# Mutating a minibinder against a Streptomyces DUF3558 domain-containing protein

Target sequence: MGATLLVGCGGDDDEPSGPAELSAAEVCPGGMLGPDAVRGLEKVTEATVFAPPENGENPGVTWVAGVLARGYAKAGGSLGGQACRATPLDEKNRRKVSVTFEIQSELQRTGENSESGKGHYWEYDLGRNALAISRQAQLFFDCASSKLAGPDKAVPVAASVSVANGSEANELELREANLAIVHSAALAMAKELGCKDNGGLPDKLVVKEKAAPTA

Starting binder: GIFRYIFFATKDGKPKLVVVRYNEDTGNALIHIYPYTDADPDFLDPDDADERIEVENEDDLFDAILDLFFGDD

Modelled complex:
């Protein structure tokens, strides 16, 4: 039993369960979502109340950092994990948000054979690059860490947020909400991994668009 | 209870979605490996998994996933 579970149960020894519902600030563990990201989550889901996750569903950045580090040590990358999944409490609201991390492949990092961003996403000056639409954002950053390749060699990490059943209308407010979510999560991961200079990620998001989709 | 973890891995250039269900009461875990999909994992049919693996405890779970994707042939 973790201290978080005891706080969630109100401290009673015989409390049968944790909270029946969670706020946007509570659904992702470890403070992964700062205040702007919390508002972003509420915006993209149109929800302020979320279902308790299934056990293990929201292990947080600490657990996923271990996944990244162990995967890198054994295979040089290609293993990733889900740190949080936020499910609105209202079952009719199917806009679930997933926050994931992975080590980028060489092809994704260079973009030469990548189709993830060119012509299909708004691009932003954040980290190495960031991409967003109303239902998804990705943030790419380079992590030099003793937990990965050592303090002098950066390893490319991708943070992603996706909104199941999200809007197909590429609305400014929704894509910027996704950027706020993915920036907050990526910064938390960079700190957890001990990335040099937080992987080049700023503590405060400044939205600076580089390109709009062409197609 | 049962814990559900979601992993992503790439093997032979093909992305995979890995769903792990760990039973803390028995110490056993069941790993289902799917071709990568954007589909909500709640709706993936276990019978559609490419592989099914059982492990005895949570520490072995991570090693089993790594051995599966990055271990010797």
């Amino acid at each position: 039993m973790g201290a978080t579970l005891l706080v969630g149960c109100g401290g009673d020894d015989d409390e049968p369960s944790g909270p029946a519902e969670l706020s946007a600030a509570e659904v992702c563990p470890g403070g992964m979502l700062g205040p702007d990201a919390v508002r972003g989550l509420e915006k993209v889901t149109e929800a302020t109340v979320f279902a308790p996750p299934e056990n293990g569903e929201n292990p947080g950045v600490t657990w996923v950092a271990g996944v990244l580090a162990r995967g890198y040590a054994k295979a040089g990358g290609s293993l990733g994990g889900q740190a949080c999944r936020a499910t609105p409490l209202d079952e009719k609201n199917r806009r679930k948000v997933s926050v994931t991390f992975e080590i980028q492949s060489e092809l994704q990092r260079t973009g030469e054979n990548s189709e993830s961003g060119k012509g299909h996403y708004w691009e932003y000056d954040l980290g190495r690059n960031a991409l967003a639409i109303s239902r998804q954002a990705q943030l790419f950053f380079d992590c030099a860490s003793s937990k990965l390749a050592g303090p002098d060699k950066a390893v490319p990490v991708a943070a992603s947020v996706s909104v199941a059943n999200g809007s197909e209308a590429n609305e400014l407010e929704l894509r910027e909400a996704n950027l706020a979510i993915v920036h907050s999560a990526a910064l938390a991961m960079a700190k957890e991994l001990g990335c040099k200079d937080n992987g080049g990620l700023p503590d405060k998001l400044v939205v600076k668009e580089k390109a709009a989709p062409t197609a | 209870g049962i814990f559900r973890y979601i992993f992503f891995a790439t093997k032979d250039g093909k992305p995979k979605l890995v769903v792990v269900r760990y039973n803390e009461d028995t110490g056993n875990a069941l790993i289902h490996i799917y071709p990568y999909t954007d589909a909500d994992p709640d709706f993936l049919d276990p019978d559609d998994a490419d592989e099914r693996i059982e492990v005895e405890n949570e520490d072995d779970l991570f090693d089993a996933i790594l051995d599966l994707f990055f271990g010797d042939d």

All structures and outcomes here are computed predictions, not laboratory measurements.

## I2T/A9V/F70Y

Predicted binding is reduced. In the starting binder, Ile2 and Ala9 on the first strand only graze the target, while helix residue Phe70 packs against the target's Ala75 and Leu79. The candidate has no reliable pose, so the cause is unclear.

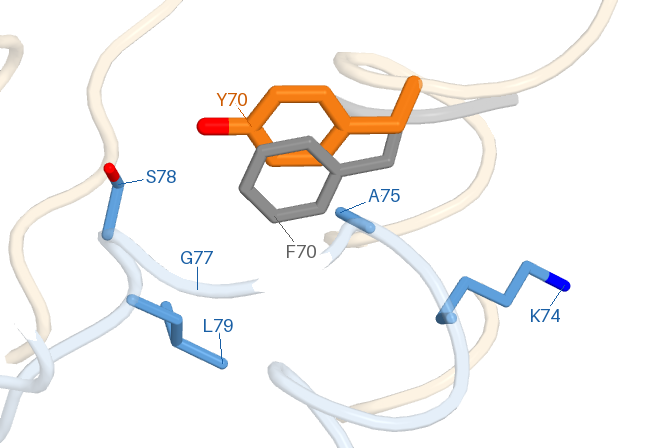
F70Y beside target Lys74, Ala75 and Leu79, with the old side chain gray, the new one orange and target residues blue. In every panel, a dashed line is a polar contact in that particular model; the description keeps to bonds found in a majority of the models.

## Y36R

This candidate is predicted to bind far better and becomes the incumbent. The binder's loop residue Tyr36 makes no lasting contact, whereas the long, positive arginine forms a salt bridge with target Glu102, probably explaining the gain. Binder Asp60 and Asp63 also pair with target Arg70.

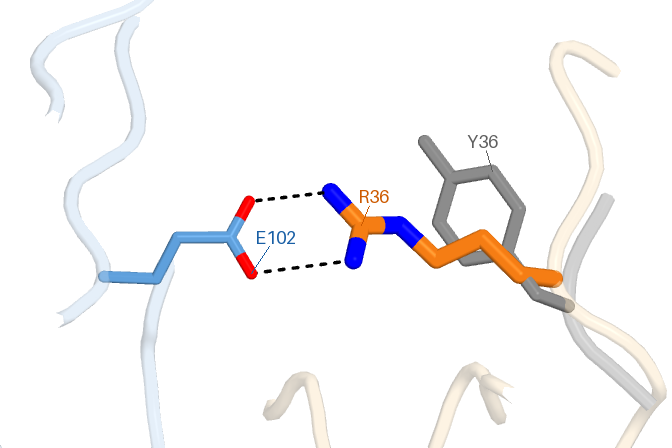
Y36R with target Glu102.

## D60T/F62Y/L66K

Predicted binding falls sharply, and no dependable pose remains. Binder Asp60 loses the charge that pairs with target Arg70, and Phe62, nestled against target Trp63 and Val67, gains a hydroxyl. Replacing binder Leu66 with lysine puts a positive charge where leucine meets target Arg70 and Lys74, which may repel it.

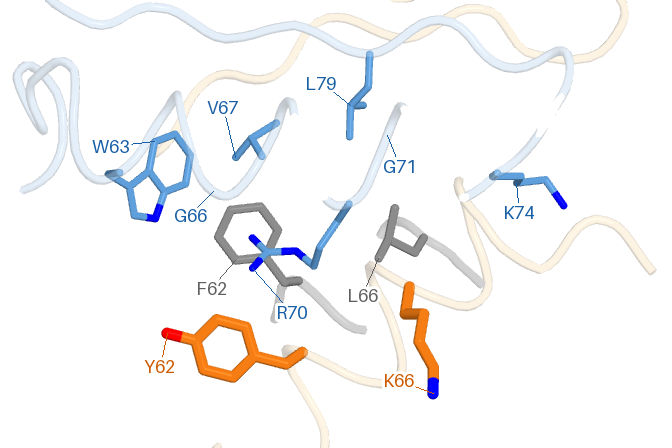
F62Y/L66K near target Trp63, Val67, Arg70 and Lys74.

## D40W/D60Y/F70I

By the model, this candidate is far less likely to bind. Binder Asp40 gives up salt bridges to target Arg85 and Lys96, and Asp60 its bridge to Arg70, with neither aromatic replacement finding a steady contact. Binder Ile70 still touches target Lys74 and Ala75 but not Ser78. The lost charge pairs plausibly matter most.

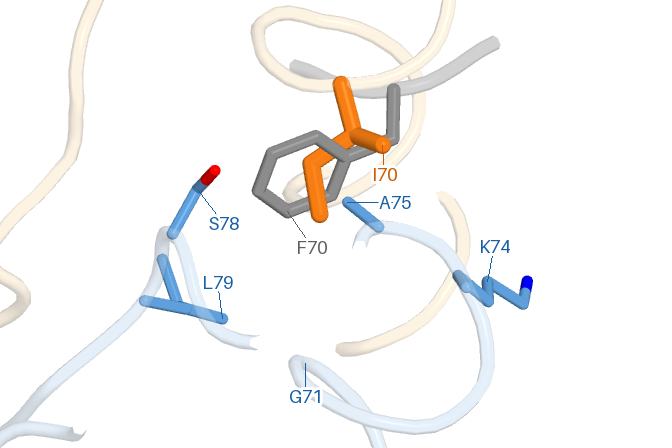
F70I near target Lys74, Ala75 and Ser78.

## I2V/P41V/L68V

Predicted binding improves, making this the incumbent. Binder positions 2 and 41 only brush target Asn55 and Arg85, before and after, and position 68 has no steady contact. Binder Asp67 even loses its salt bridge to target Lys74, so the contacts do not explain the gain.

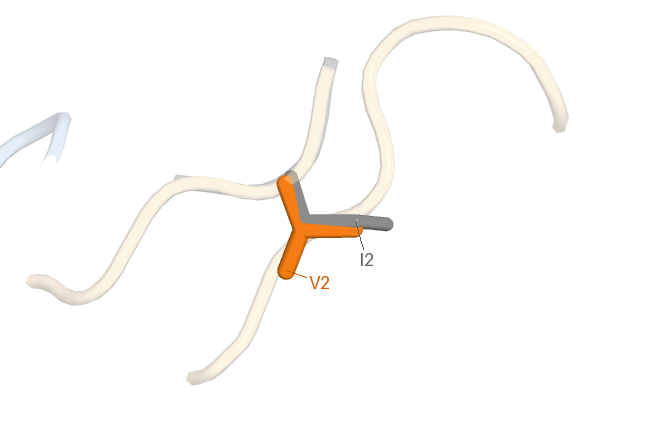
I2V, with no target residue close enough to draw.

## R4L/Y5F/I6M

These strand mutations are predicted to bind far worse. Binder Leu4 cannot keep arginine's salt bridge to target Glu57, and its backbone hydrogen bond moves from Asn55 to Glu57. Binder Phe5 keeps target Trp63 but loses Gly56, while Met6 preserves the contacts with Gln82. Disturbing the grip on the target's Asn55–Glu57 loop is a likely cause.

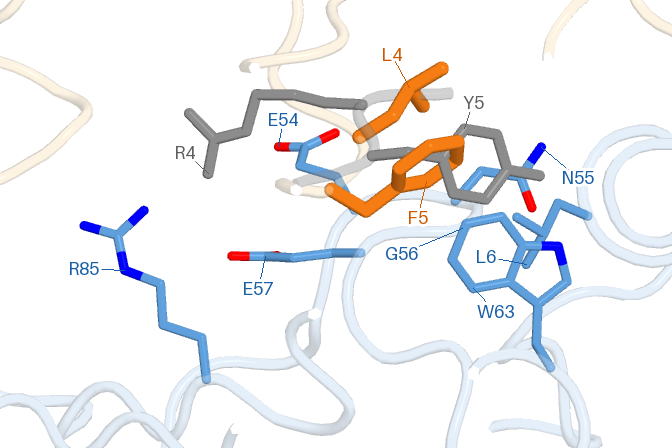
R4L/Y5F near target Asn55, Gly56, Glu57 and Trp63.

## R4V/A9E/F62V

Predicted binding is greatly reduced, and the pose shifts. Binder Val4 lies on target Trp63 in place of arginine's bonds to Asn55 and Glu57, and the smaller Val62 retains Val67 and Arg70. Binder Glu9 gains hydrogen bonds to target Ser78 and Ser105, but Ile6 loses its backbone bond to Gln82, suggesting that the strand has slipped.

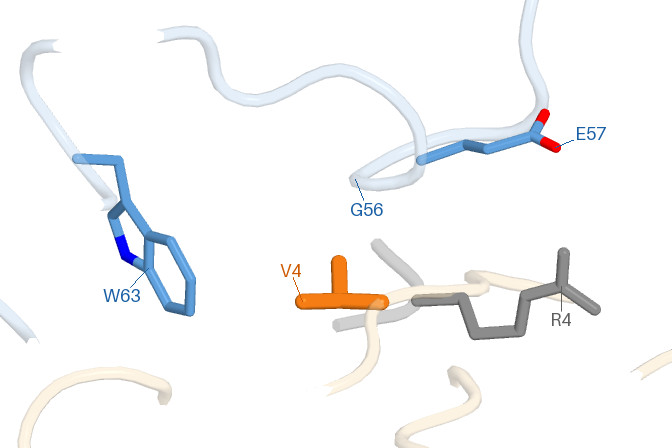
R4V near target Gly56, Glu57 and Trp63, with the old binder laid onto the new pose.

## F8Y/L66M/F70V

The model expects worse binding. Binder Tyr8 keeps phenylalanine's contacts with target Gly80, Gly81 and Thr100. On the binder's helix, Met66 leaves target Arg70 for Gly71, Ala75 and Leu79, Val70 loses Ser78, and nearby Asp60 no longer pairs with Arg70. The rearranged helix contacts seem the likelier problem.

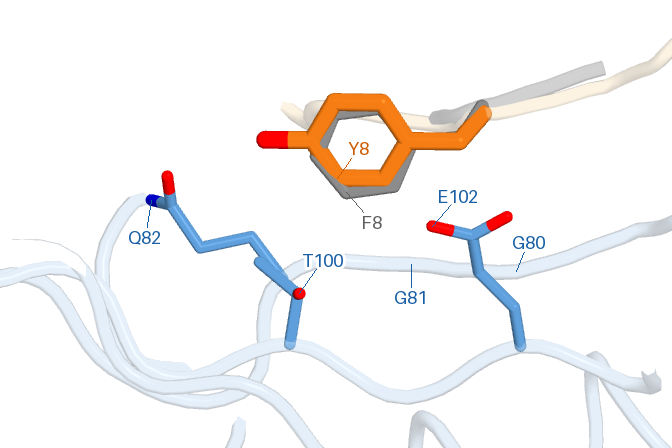
F8Y with target Gly80, Gly81 and Thr100.

## F8Y/F62V

This pair is predicted to bind better and is carried forward as the incumbent. Binder Tyr8 again preserves the strand contacts. Binder Val62 keeps target Arg70 while releasing Gly66 and Val67, and Leu66 now reaches target Leu79, perhaps because the helix settles differently. Both mutations have appeared in poorer candidates, so their companions matter, and neither can take sole credit.

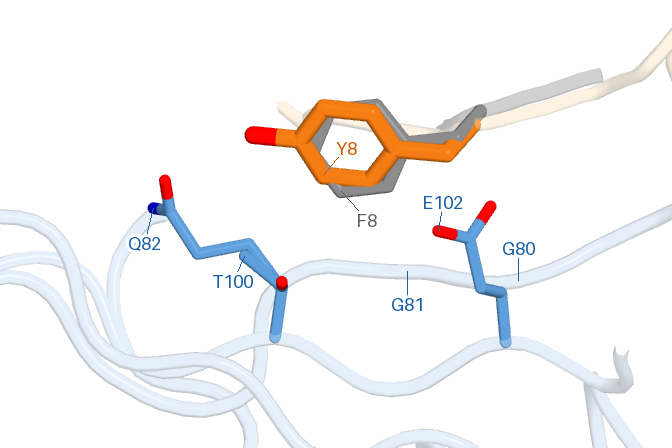
F8Y against target Gly80, Gly81 and Thr100.

## T10I

Predicted binding is essentially unchanged, so the incumbent stays. Threonine and isoleucine at this binder strand position both hydrogen-bond to target Ser78 through the backbone, which needs no side-chain hydroxyl.

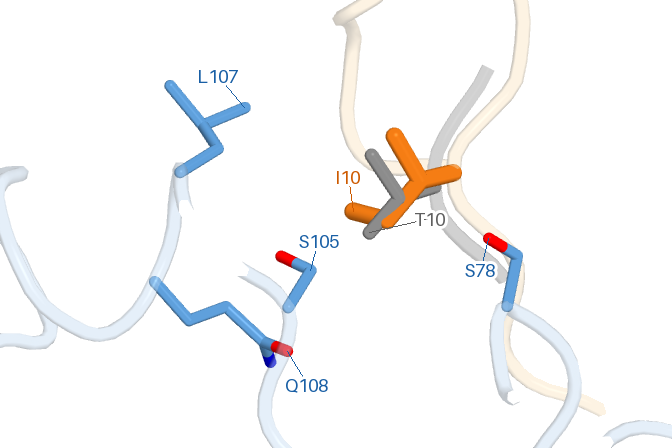
T10I beside target Ser78.

## D42M/F43M

A large drop in predicted binding follows. In the binder's loop, Asp42 forms salt bridges with target Arg85 and Lys96, and Phe43 rests on Arg94. Neither methionine holds a contact. Although the mutations remove a negative charge near target Glu54, this basic patch appears to prefer the acid and the ring.

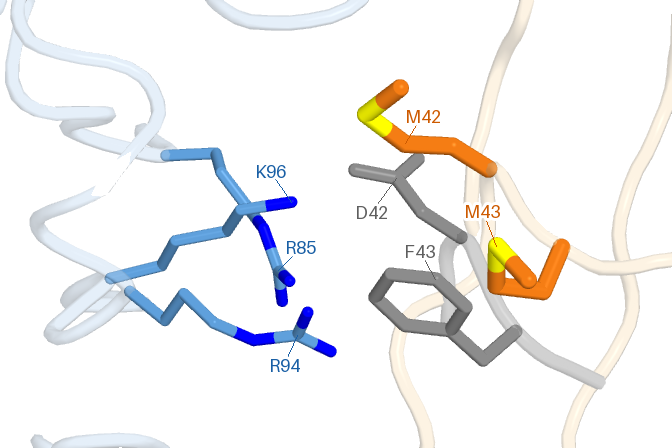
D42M/F43M near target Arg85, Arg94 and Lys96.

## I6V

The model sees little difference, and the incumbent remains. Binder Val6 is shorter than isoleucine but equally suited to a strand, and keeps both the packing and the backbone bond with target Gln82.

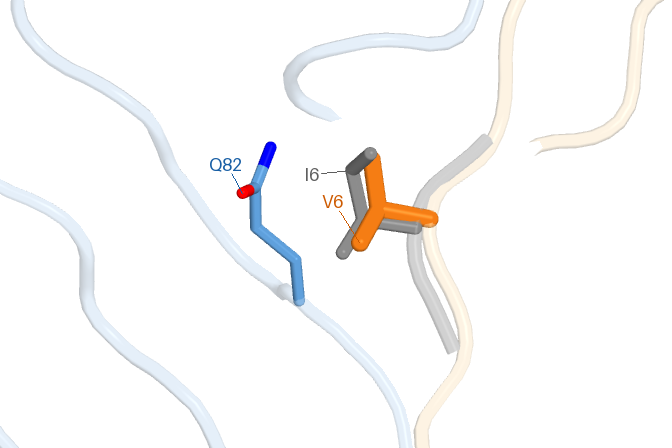
I6V beside target Gln82.

## V2I/Y5P/T10I

This candidate is predicted to bind worse. Binder Ile2 still only grazes target Asn55. Binder Pro5 touches target Trp63 but loses Gly56, and neighboring Arg4 loses its salt bridge to Glu57. Binder Ile10 trades the backbone bond to target Ser78 for packing on Ser78 and Gln108.

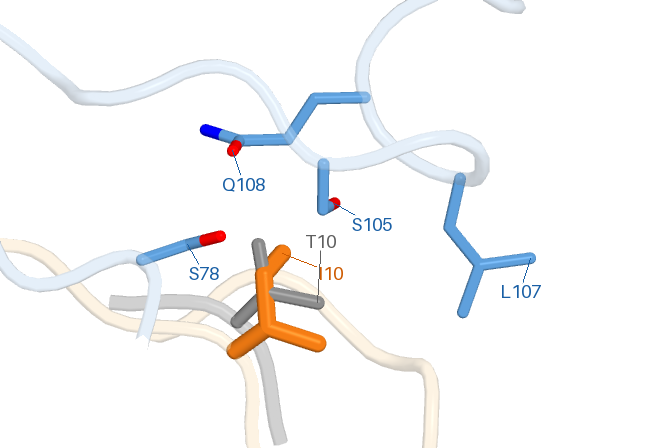
T10I near target Ser78 and Gln108.

## V2I/Y5P

Predicted binding is far below the incumbent's. Again the binder loses Tyr5's contact with target Gly56 and Arg4's bridge to Glu57, while position 2 stays peripheral. Proline, which lacks a backbone NH and tends to distort strands, is the likelier culprit.

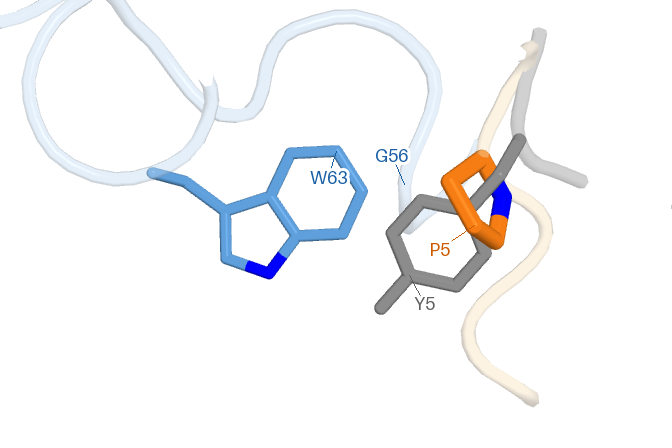
Y5P with target Gly56 and Trp63.

## V2I/Y5P/F70Y

Binding is predicted to be reduced, though less than with V2I/Y5P alone. The same strand contacts disappear, and binder Tyr70 keeps only target Lys74, giving up Ala75, Ser78 and Leu79. Binder Phe3 gains target Trp63, as it does with V2I/Y5P/T10I, which may soften both losses.

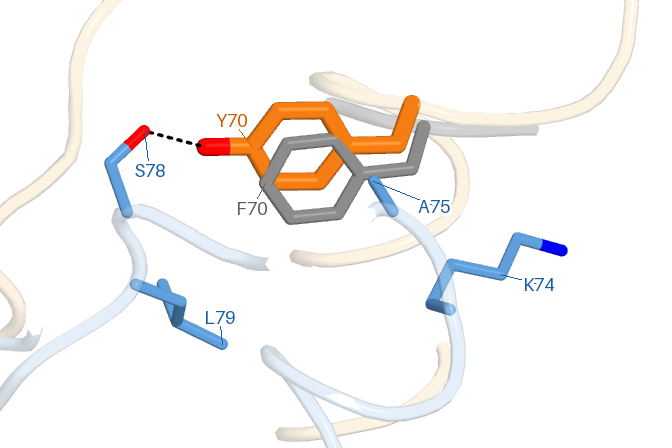
F70Y near target Lys74, Ala75, Ser78 and Leu79.

## A9I/F43Y

Predicted binding stays about level, leaving the incumbent in place. The larger binder Ile9 packs on target Leu79, but Thr10 loses its backbone bond to Ser78, and Tyr43 only skims Arg94, where phenylalanine packs. Gains and losses may cancel.

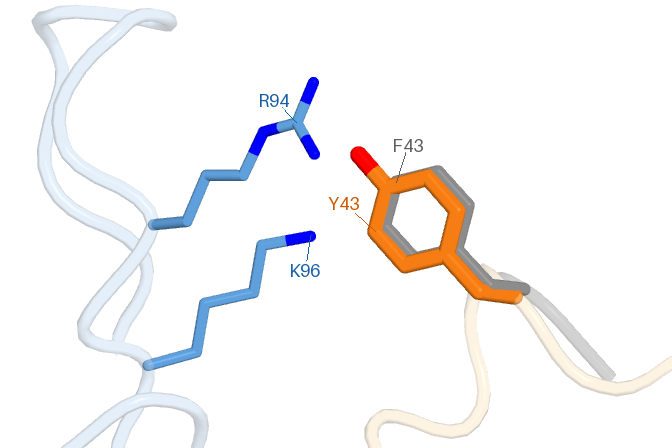
F43Y near target Arg94 and Lys96.

## T10I/N23D

No real change in binding is predicted, and the incumbent holds. Binder Ile10 packs on target Ser78 instead of hydrogen-bonding to it. Position 23, on the binder's second strand, has no steady target contact as asparagine or aspartate.

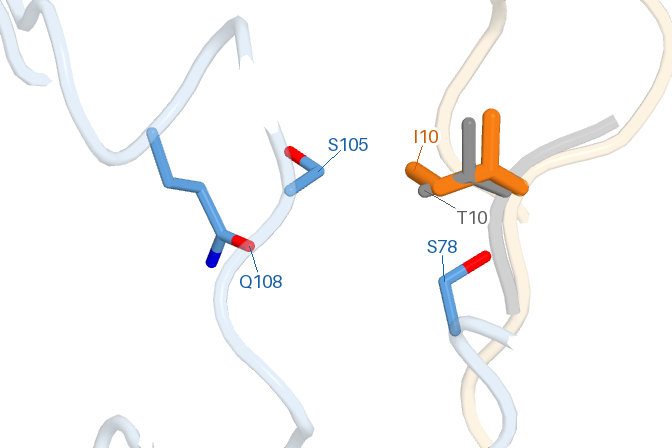
T10I near target Ser78.

## What this target wants from a binder

The best design carries I2V/F8Y/Y36R/P41V/F62V/L68V and is predicted to bind far better than the start, with a confidently modelled interface.

Final binder: GVFRYIFYATKDGKPKLVVVRYNEDTGNALIHIYPRTDADVDFLDPDDADERIEVENEDDLVDAILDVFFGDD

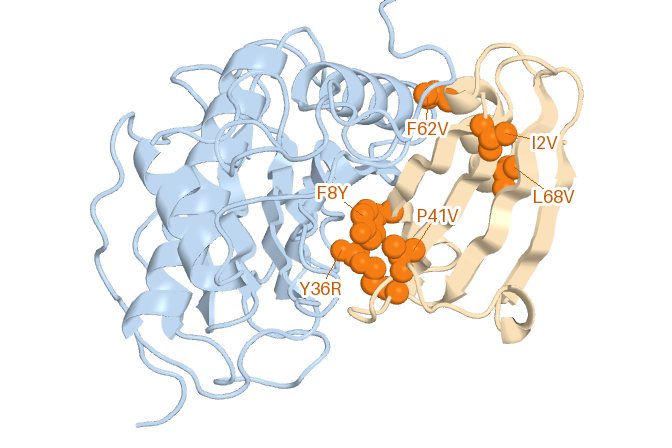
The final complex, with the target pale blue, the binder pale orange and mutated side chains as orange spheres.

The predictions favor a binder strand whose positions 4, 6, 8 and 10 make backbone bonds to target Asn55, Gln82, Gly80 and Ser78. Aromatic side chains at binder positions 3, 5, 7 and 8 supply packing, with Tyr5 and Phe7 on target Trp63. Positions 6 and 10 tolerate similar branched residues.

Around this strand, the model prefers complementary charges: binder Arg36 for target Glu102, the largest gain traced to one mutation, and Arg4 for Glu54 and Glu57. Binder Asp40 and Asp42 suit target Arg85 and Lys96, and Asp60 and Asp63 suit Arg70. Nonpolar binder Val62, Leu66 and Phe70 cover the target's surface from Arg70 to Leu79, while Phe43 rests on Arg94.

The predictions argue against proline at binder position 5, removing the charges at 4, 40, 42 or 60, and replacing Leu66 or Phe70, though these changes were tested only in combinations.